# Shaping a nanobody against a high-potential iron-sulfur protein

Our target is a high-potential iron-sulfur protein from Pseudomonadota, one of a family of small electron carriers. The site is made mostly of loops, with parts of helices and strands.

Target sequence: MTQITRRTFVGVSAATIGTALIARVSHAQEIVSNDNATAVAMGYVADHTTVDTAKWTKKAAPGGENQKCTSCSIYQRLDDDYGLCPIFVGKRVHANGWCNGWVA

Starting nanobody: QLQLVESGGGLVQPGGSLRLSCEASGFTFDNYFMYWYRQAPGKQRELVAFIDDDGLAVYADSVKGRFTISRDNAKNTVYLQMNSLRPEDTAIYYCAKYEYEDGKLKAYWGKGTPVTVSS

Predicted structure:
Amino acid sequence: MTQITRRTFVGVSAATIGTALIARVSHAQEIVSNDNATAVAMGYVADHTTVDTAKWTKKAAPGGENQKCTSCSIYQRLDDDYGLCPIFVGKRVHANGWCNGWVA
Amino acid sequence: QLQLVESGGGLVQPGGSLRLSCEASGFTFDNYFMYWYRQAPGKQRELVAFIDDDGLAVYADSVKGRFTISRDNAKNTVYLQMNSLRPEDTAIYYCAKYEYEDGKLKAYWGKGTPVTVSS
């Protein structure tokens, strides 16, 4: 099973900055690794339900159960599984992930 | 043209303080999140802090409680106040902003300001 292409065909939303027609990504960027320095610094996890909420109190706050990459205002969707985030330059992040950089 | 110019780096002893500045031009500064990254020799560039357009600050775990990010929109400047400095804070510090271009998120970096923490 080696699908070499992951892409999001045009999906325009009001949250994308008025020019966000993404027809195709020509190369799949690497997925952020758990030992990435920013990932460690910001508590990144691929599955938002695994966050250590004793350490990461933003996630423990009311409404924190809805915090994940797909609900983050700086997340850009690529497909159902992955997207882009400016905090992780040049990498893809998991759609269901989380980090302490989450913003509403 | 878009520019980010960092200043305020230098040599400081452990436990000391420095205040970094990043002066921005060539874009509507008020509308952008502003970021501080750092890169130690032989290491990946890592996020230190960012501040949103309303002034909400977010910090990496390793600097929380010691560093403070702030912005002055009248001066198009973002600051990083660094207190209780440790040798592991030694790095080149970069100011950054992001732009959506040609279907990709693009980072714009300053040239960096070096910080050395040593006895």

All structures and binding outcomes here are computed, not measured. Numbering is sequential along each chain, with no antibody scheme. Each mutant is built on the best design so far, initially the starting nanobody, which has no reliable pose on the target.

## 1. Y35F, V58Y, Y98R, L105W

After Y35F, V58Y, Y98R and L105W, how well does the nanobody bind? Less well, the prediction says. Its binding loops lose a hydroxyl in CDR1 and gain bulk in CDR2 and CDR3, plus a positive charge. No dependable pose emerges, so we keep the start.

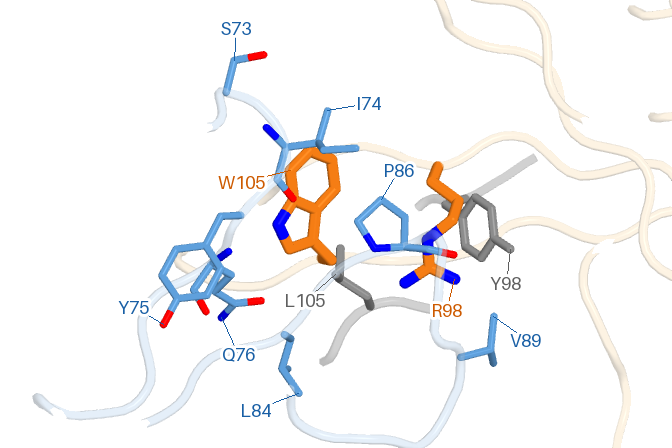
L105W and Y98R, with old side chains gray and new ones orange, near target Gln76, Leu84 and Pro86 in blue. The close-ups each come from a single predicted structure, whose polar contacts are dashed; only those that persist from model to model count as bonds in the text.

## 2. F33V, F50W

What would you expect from F33V and F50W? Expect weaker binding. One aromatic ring disappears and another grows, but without a trustworthy pose, contacts cannot explain the loss.

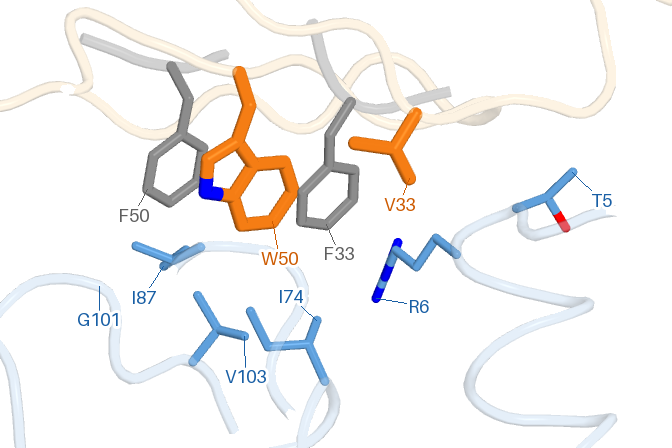
F50W and F33V near target Arg6, Ile74 and Ile87.

## 3. F33T, Y98D, L105I

What's the outcome of F33T, Y98D and L105I? A predicted reduction in binding. Two aromatics give way to small polar side chains, and the binder's placement remains uncertain.

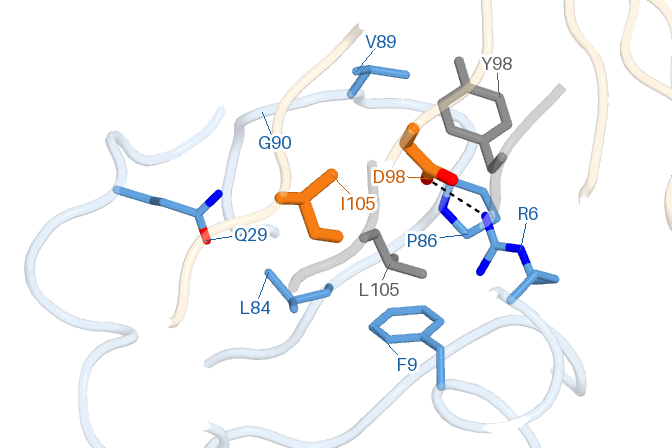
L105I and Y98D with target Arg6, Leu84 and Val89.

## 4. F50W, Y98W, L105P

After F50W, Y98W and L105P, how does the binder fare? Worse, by prediction. Tryptophan adds bulk and proline restricts the backbone, yet no convincing pose appears. The start still stands.

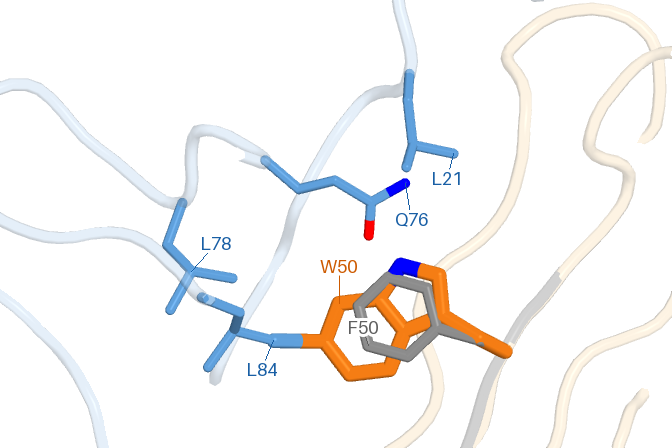
F50W near target Gln76, Leu78 and Leu84, with the old binder laid onto the new pose.

## 5. D54T, Y98D, K104R

What should we expect from D54T, Y98D and K104R? Expect stronger binding, making this the best design so far.

We now have a pose to read. Binder Arg104, in CDR3, hydrogen-bonds to the backbone of target His27 and rests against target Gln29, while binder Thr54 and Asp98 make no steady contact. Arginine is a good donor to backbone carbonyls, which may help, but no mutation is tested alone.

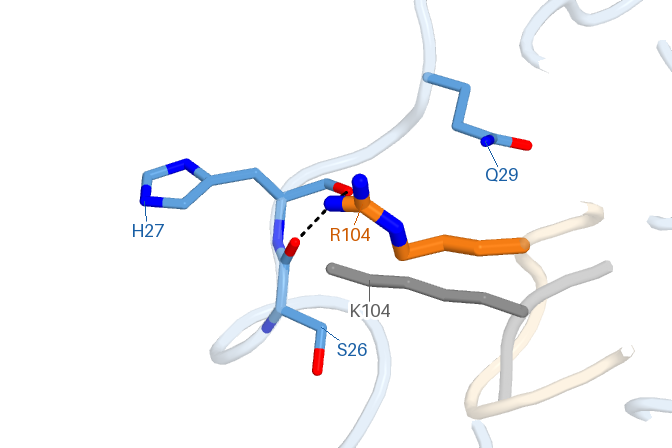
K104R beside target Ser26, His27 and Gln29.

## 6. Y32L, V58F, K106Y

What do Y32L, V58F and K106Y do to binding? They bring a large predicted reduction. Binder Tyr32 lay against target Val10, and binder Val58 against target Ile87; now the pose is unreliable. Phenylalanine may crowd the valine's place, though the other mutations could matter as much.

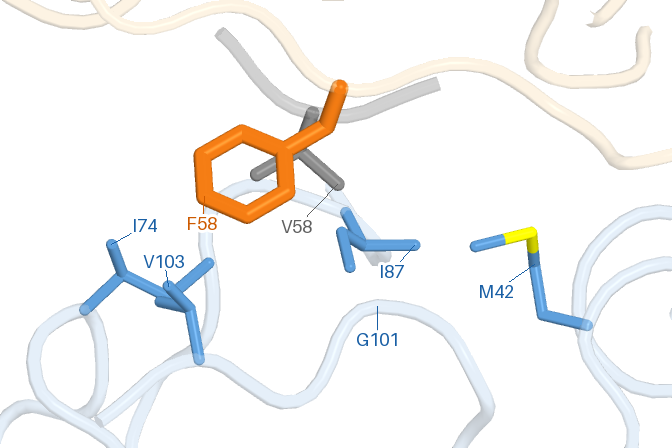
V58F among target Met42, Ile74 and Ile87.

## 7. V58T, Y100F

After V58T and Y100F, how well does it bind? Less well in the prediction, and the pose becomes uncertain. Threonine puts a hydroxyl where binder Val58 met the nonpolar target Ile87. Phenylalanine removes one from binder Tyr100, which lay against target Phe9 and Leu84. Shapes barely change, so polarity may matter at either position.

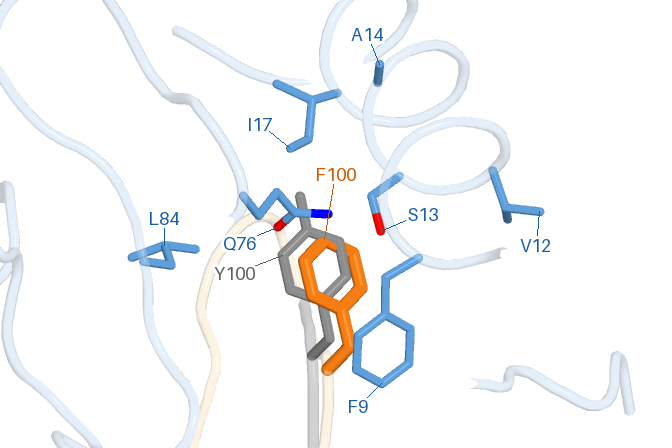
Y100F near target Phe9, Gln76 and Leu84.

## 8. Y100R, L105D

What would you expect of Y100R and L105D? Expect much weaker binding, with no dependable pose. Binder Tyr100 and Leu105 together covered target Phe9, Leu84 and Val89. Charged replacements probably give up water at a cost this greasy surface cannot repay.

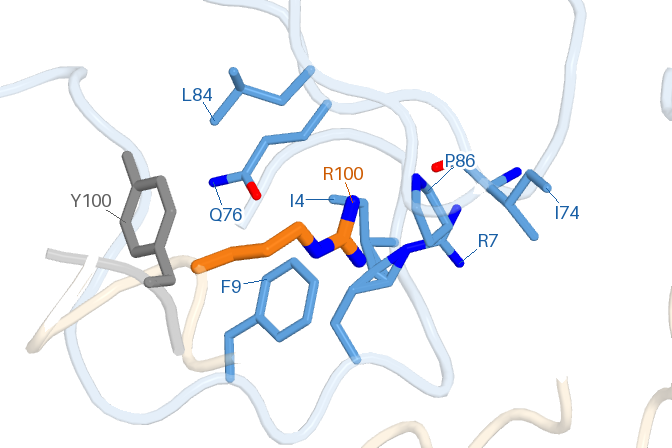
Y100R near target Phe9 and Leu84, with the mutant laid onto the earlier design's pose.

## 9. F33Y, G103D

What's the outcome of F33Y and G103D? A predicted improvement, which we carry forward.

The binder's ring at 33 keeps target Pro86 and trades target Phe9 for Arg6. Binder Asp103 rests on target Leu78, which glycine only grazed. Tyrosine may suit the more polar neighbor, or a side chain at 103 may add useful packing.

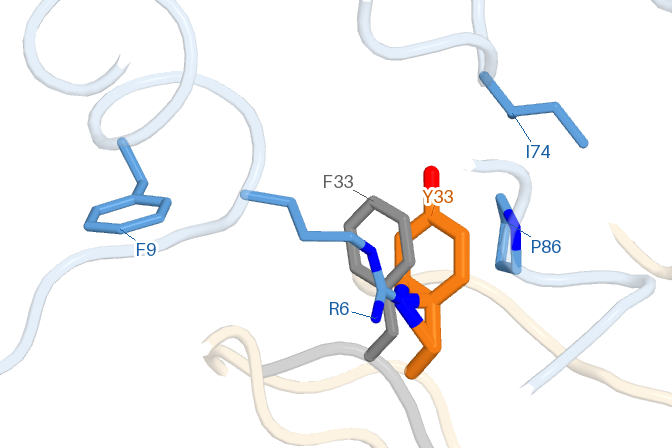
F33Y with target Arg6, Phe9 and Pro86.

## 10. Y59L, R104E

After Y59L and R104E, how does binding compare? It is predicted to be weaker. Binder position 59 skims target Met42 either way. Binder Glu104 still meets target Gln29 but loses the hydrogen bond to target His27, plausibly because a carboxylate cannot donate one. Binder Tyr100 also leaves target Phe9.

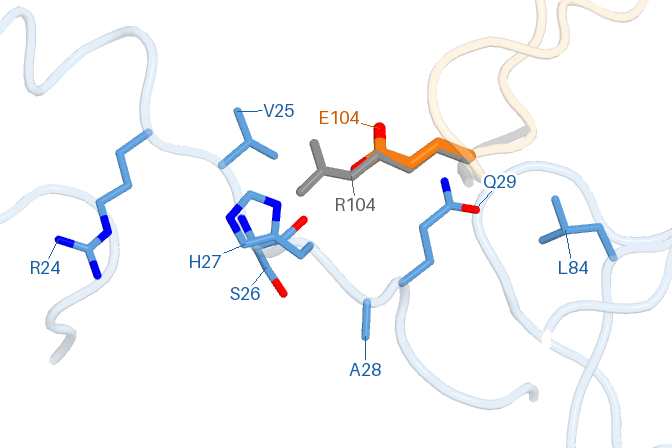
R104E beside target His27 and Gln29.

## 11. Y35M, R104Q, A107L

What would you expect with Y35M, R104Q and A107L? Expect far weaker binding, and no reliable pose. Binder Tyr35 and Arg104 hydrogen-bonded to the target backbone at Pro86 and His27, respectively, and binder Ala107 sat against target Val89. Methionine lacks tyrosine's hydroxyl, and leucine may overfill alanine's space.

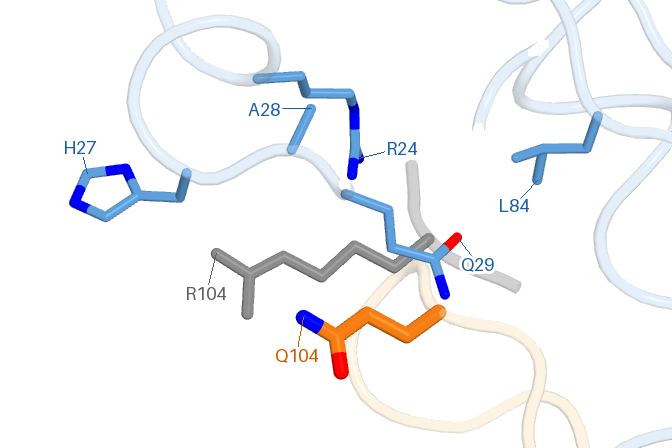
R104Q near target Arg24, His27 and Gln29.

## 12. T28K, V58I, D98R

What comes of T28K, V58I and D98R? A large predicted drop in binding, with the pose in doubt. In the best design so far, binder Asp98 forms a salt bridge with target Arg6, so arginine may turn attraction into repulsion. Binder Ile58 also adds bulk where valine met target Ile87.

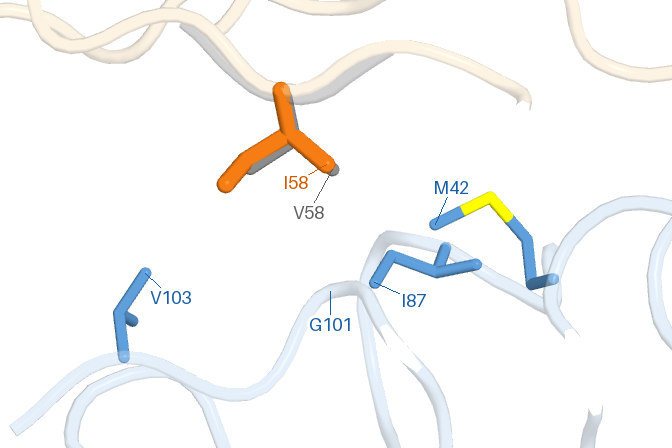
V58I near target Met42 and Ile87, with the mutant laid onto the earlier design's pose.

## 13. D30S, D52T, D98F, K106E

After D30S, D52T, D98F and K106E, how well does it bind? Far better, by prediction, and we keep all four.

Binder Phe98 gives up the salt bridge and settles against target Pro86 and Val89, while the other new residues make little or no contact. The pose shifts. Binder Tyr33 leaves target Arg6 and Pro86 to hydrogen-bond with target Ser73, binder Tyr37 replaces Tyr35 in bonding to the target's Pro86 backbone, and binder Leu47 meets target Met42.

Burying a ring on nonpolar surface may be worth more than the charge pair, but we cannot credit D98F alone.

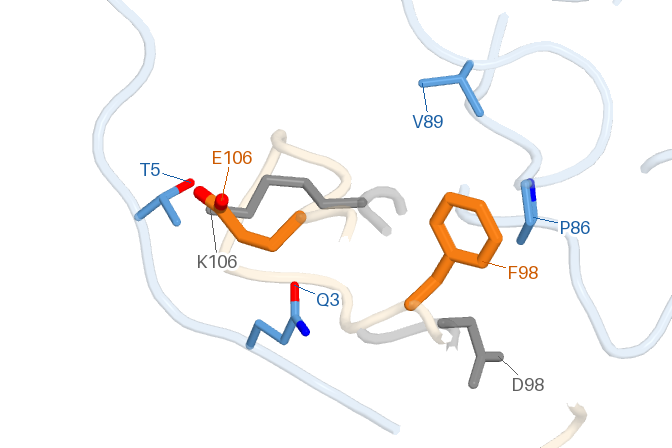
D98F and K106E near target Thr5, Pro86 and Val89, with the old binder laid onto the new pose.

## 14. E101I, D103K

What should we expect from E101I and D103K? Expect roughly unchanged binding, so neither is kept. Binder position 101 still has no steady partner. In a shifted pose, binder Lys103 retains target Leu78 but nears the like-charged target Arg77, and binder Asp102 loses its backbone hydrogen bond to target Gln76. This stretch seems tolerant.

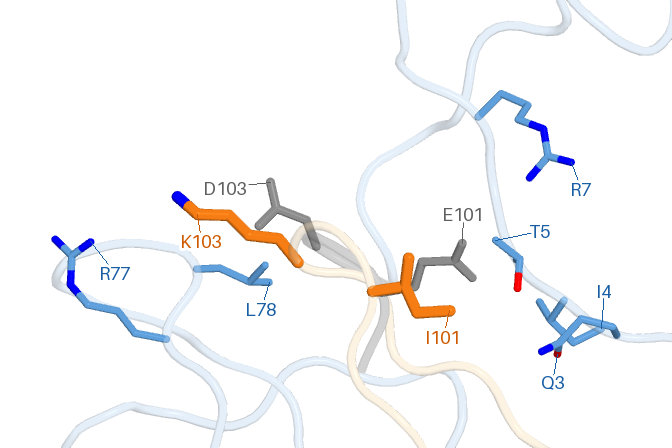
D103K and E101I with target Thr5, Arg77 and Leu78.

## 15. N31I, E99S, Y100G, E101S

What's the outcome of N31I, E99S, Y100G and E101S? A predicted reduction. Binder Tyr100 hydrogen-bonded to the target backbone at Ile74 and Leu84 and lay against target Gln76 and Leu84; glycine only brushes Gln76. The pose shifts, and new contacts from binder Ser101 and Leu105 apparently fail to compensate.

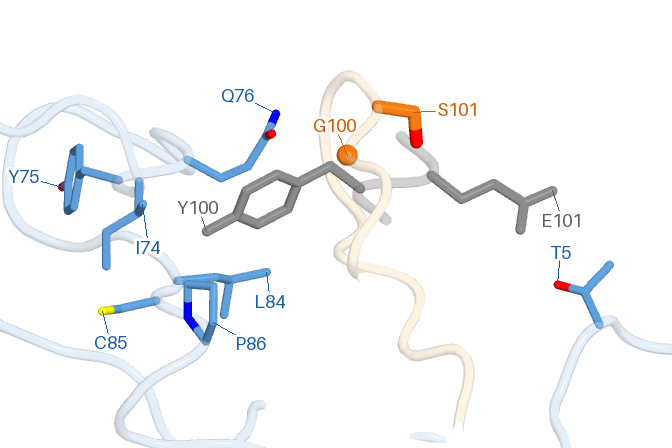
Y100G and E101S near target Ile74, Gln76 and Leu84.

## 16. T52Q, D103L, E106I

After T52Q, D103L and E106I, how does the binder fare? About as well as before in the prediction, so we pass these over. As the pose shifts, binder Gln52 leans on target Val103, and binder Leu103 trades target Leu78 for Gln76. Binder Asp102 loses its backbone hydrogen bond, so gains and losses may cancel.

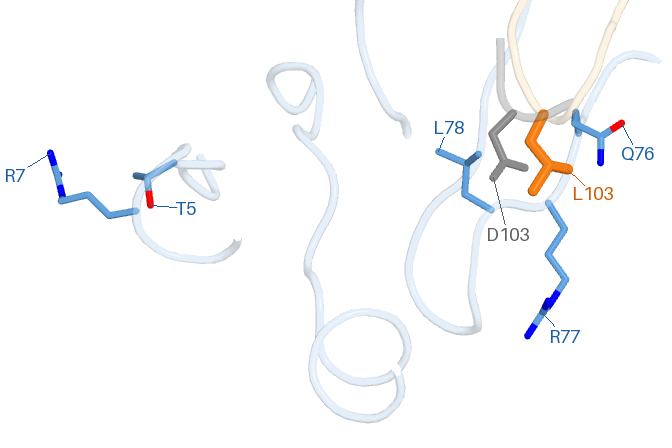
D103L beside target Gln76, Arg77 and Leu78.

## 17. F98M, Y100R

What would you expect from F98M and Y100R? Expect much weaker binding. Binder Met98 still covers target Pro86 and Val89. Binder Arg100 hydrogen-bonds to target Gln76 but lacks tyrosine's bonds to the backbone, and the shifted pose costs binder Tyr33 its bond to target Ser73. Keeping the same neighbors appears insufficient.

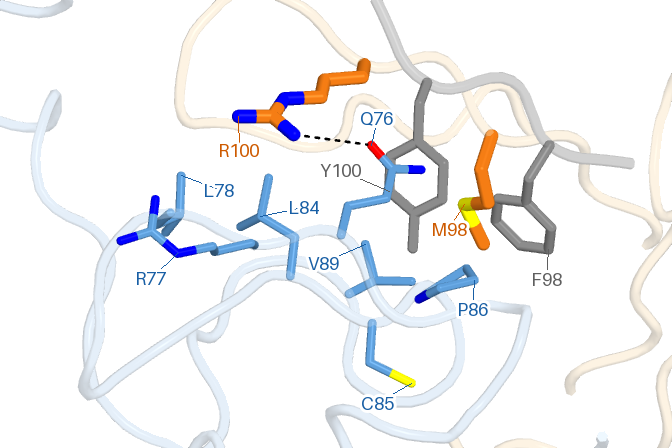
Y100R and F98M with target Gln76, Leu84, Pro86 and Val89.

## 18. E99L, Y100V

What's the outcome of E99L and Y100V? A large predicted reduction. Binder Leu99 only grazes the target's N-terminus. Binder Val100 touches target Thr2, Ile4 and Gln76 but loses target Leu84 and the hydrogen bonds to the backbone, again suggesting that tyrosine's reach and hydroxyl matter.

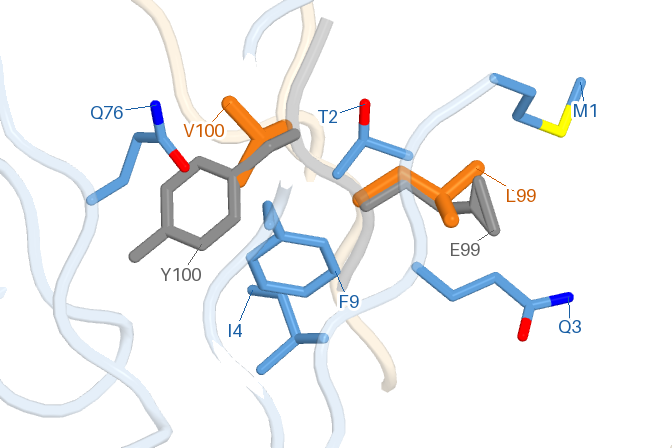
Y100V and E99L near target Thr2, Ile4 and Gln76, with the old binder laid onto the new pose.

## What this target wants

Mutant 13 is the best overall, predicted to bind far better than the start, with a confidently modelled interface. It carries D30S, F33Y, D52T, D54T, Y98F, G103D, K104R and K106E.

Final sequence: QLQLVESGGGLVQPGGSLRLSCEASGFTFSNYYMYWYRQAPGKQRELVAFITDTGLAVYADSVKGRFTISRDNAKNTVYLQMNSLRPEDTAIYYCAKFEYEDDRLEAYWGKGTPVTVSS

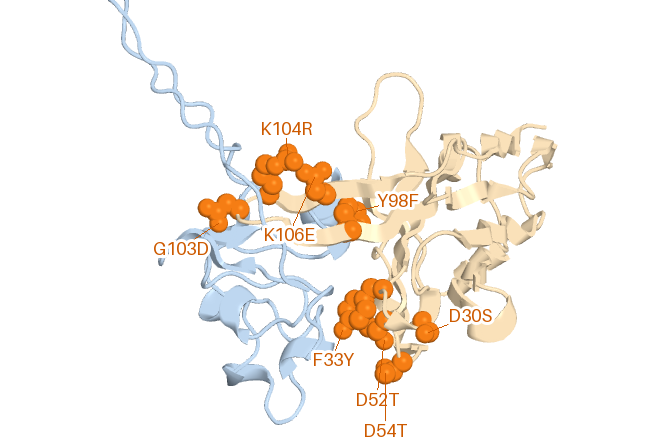
The final complex, with the target pale blue, the binder pale orange and side chains that differ from the start as orange spheres.

The predictions favor nonpolar cover for the target's Pro86 and Val89, supplied by binder Phe98 with Tyr35, Tyr37, Leu105 and Trp109. Nearby, binder Leu47 and Phe50 cover target Ile87.

They also favor tyrosines that both pack and hydrogen-bond: binder Tyr33 bonds to target Ser73, and binder Tyr37 and Tyr100 to the target backbone. In the framework, binder Asp61 adds a salt bridge with target Lys55.

Binder positions 101 and 103 look more forgiving. The predictions discourage replacing binder Tyr100, Val58 or Leu105, or putting arginine at 98: every such mutant fares worse, although each carries other mutations too.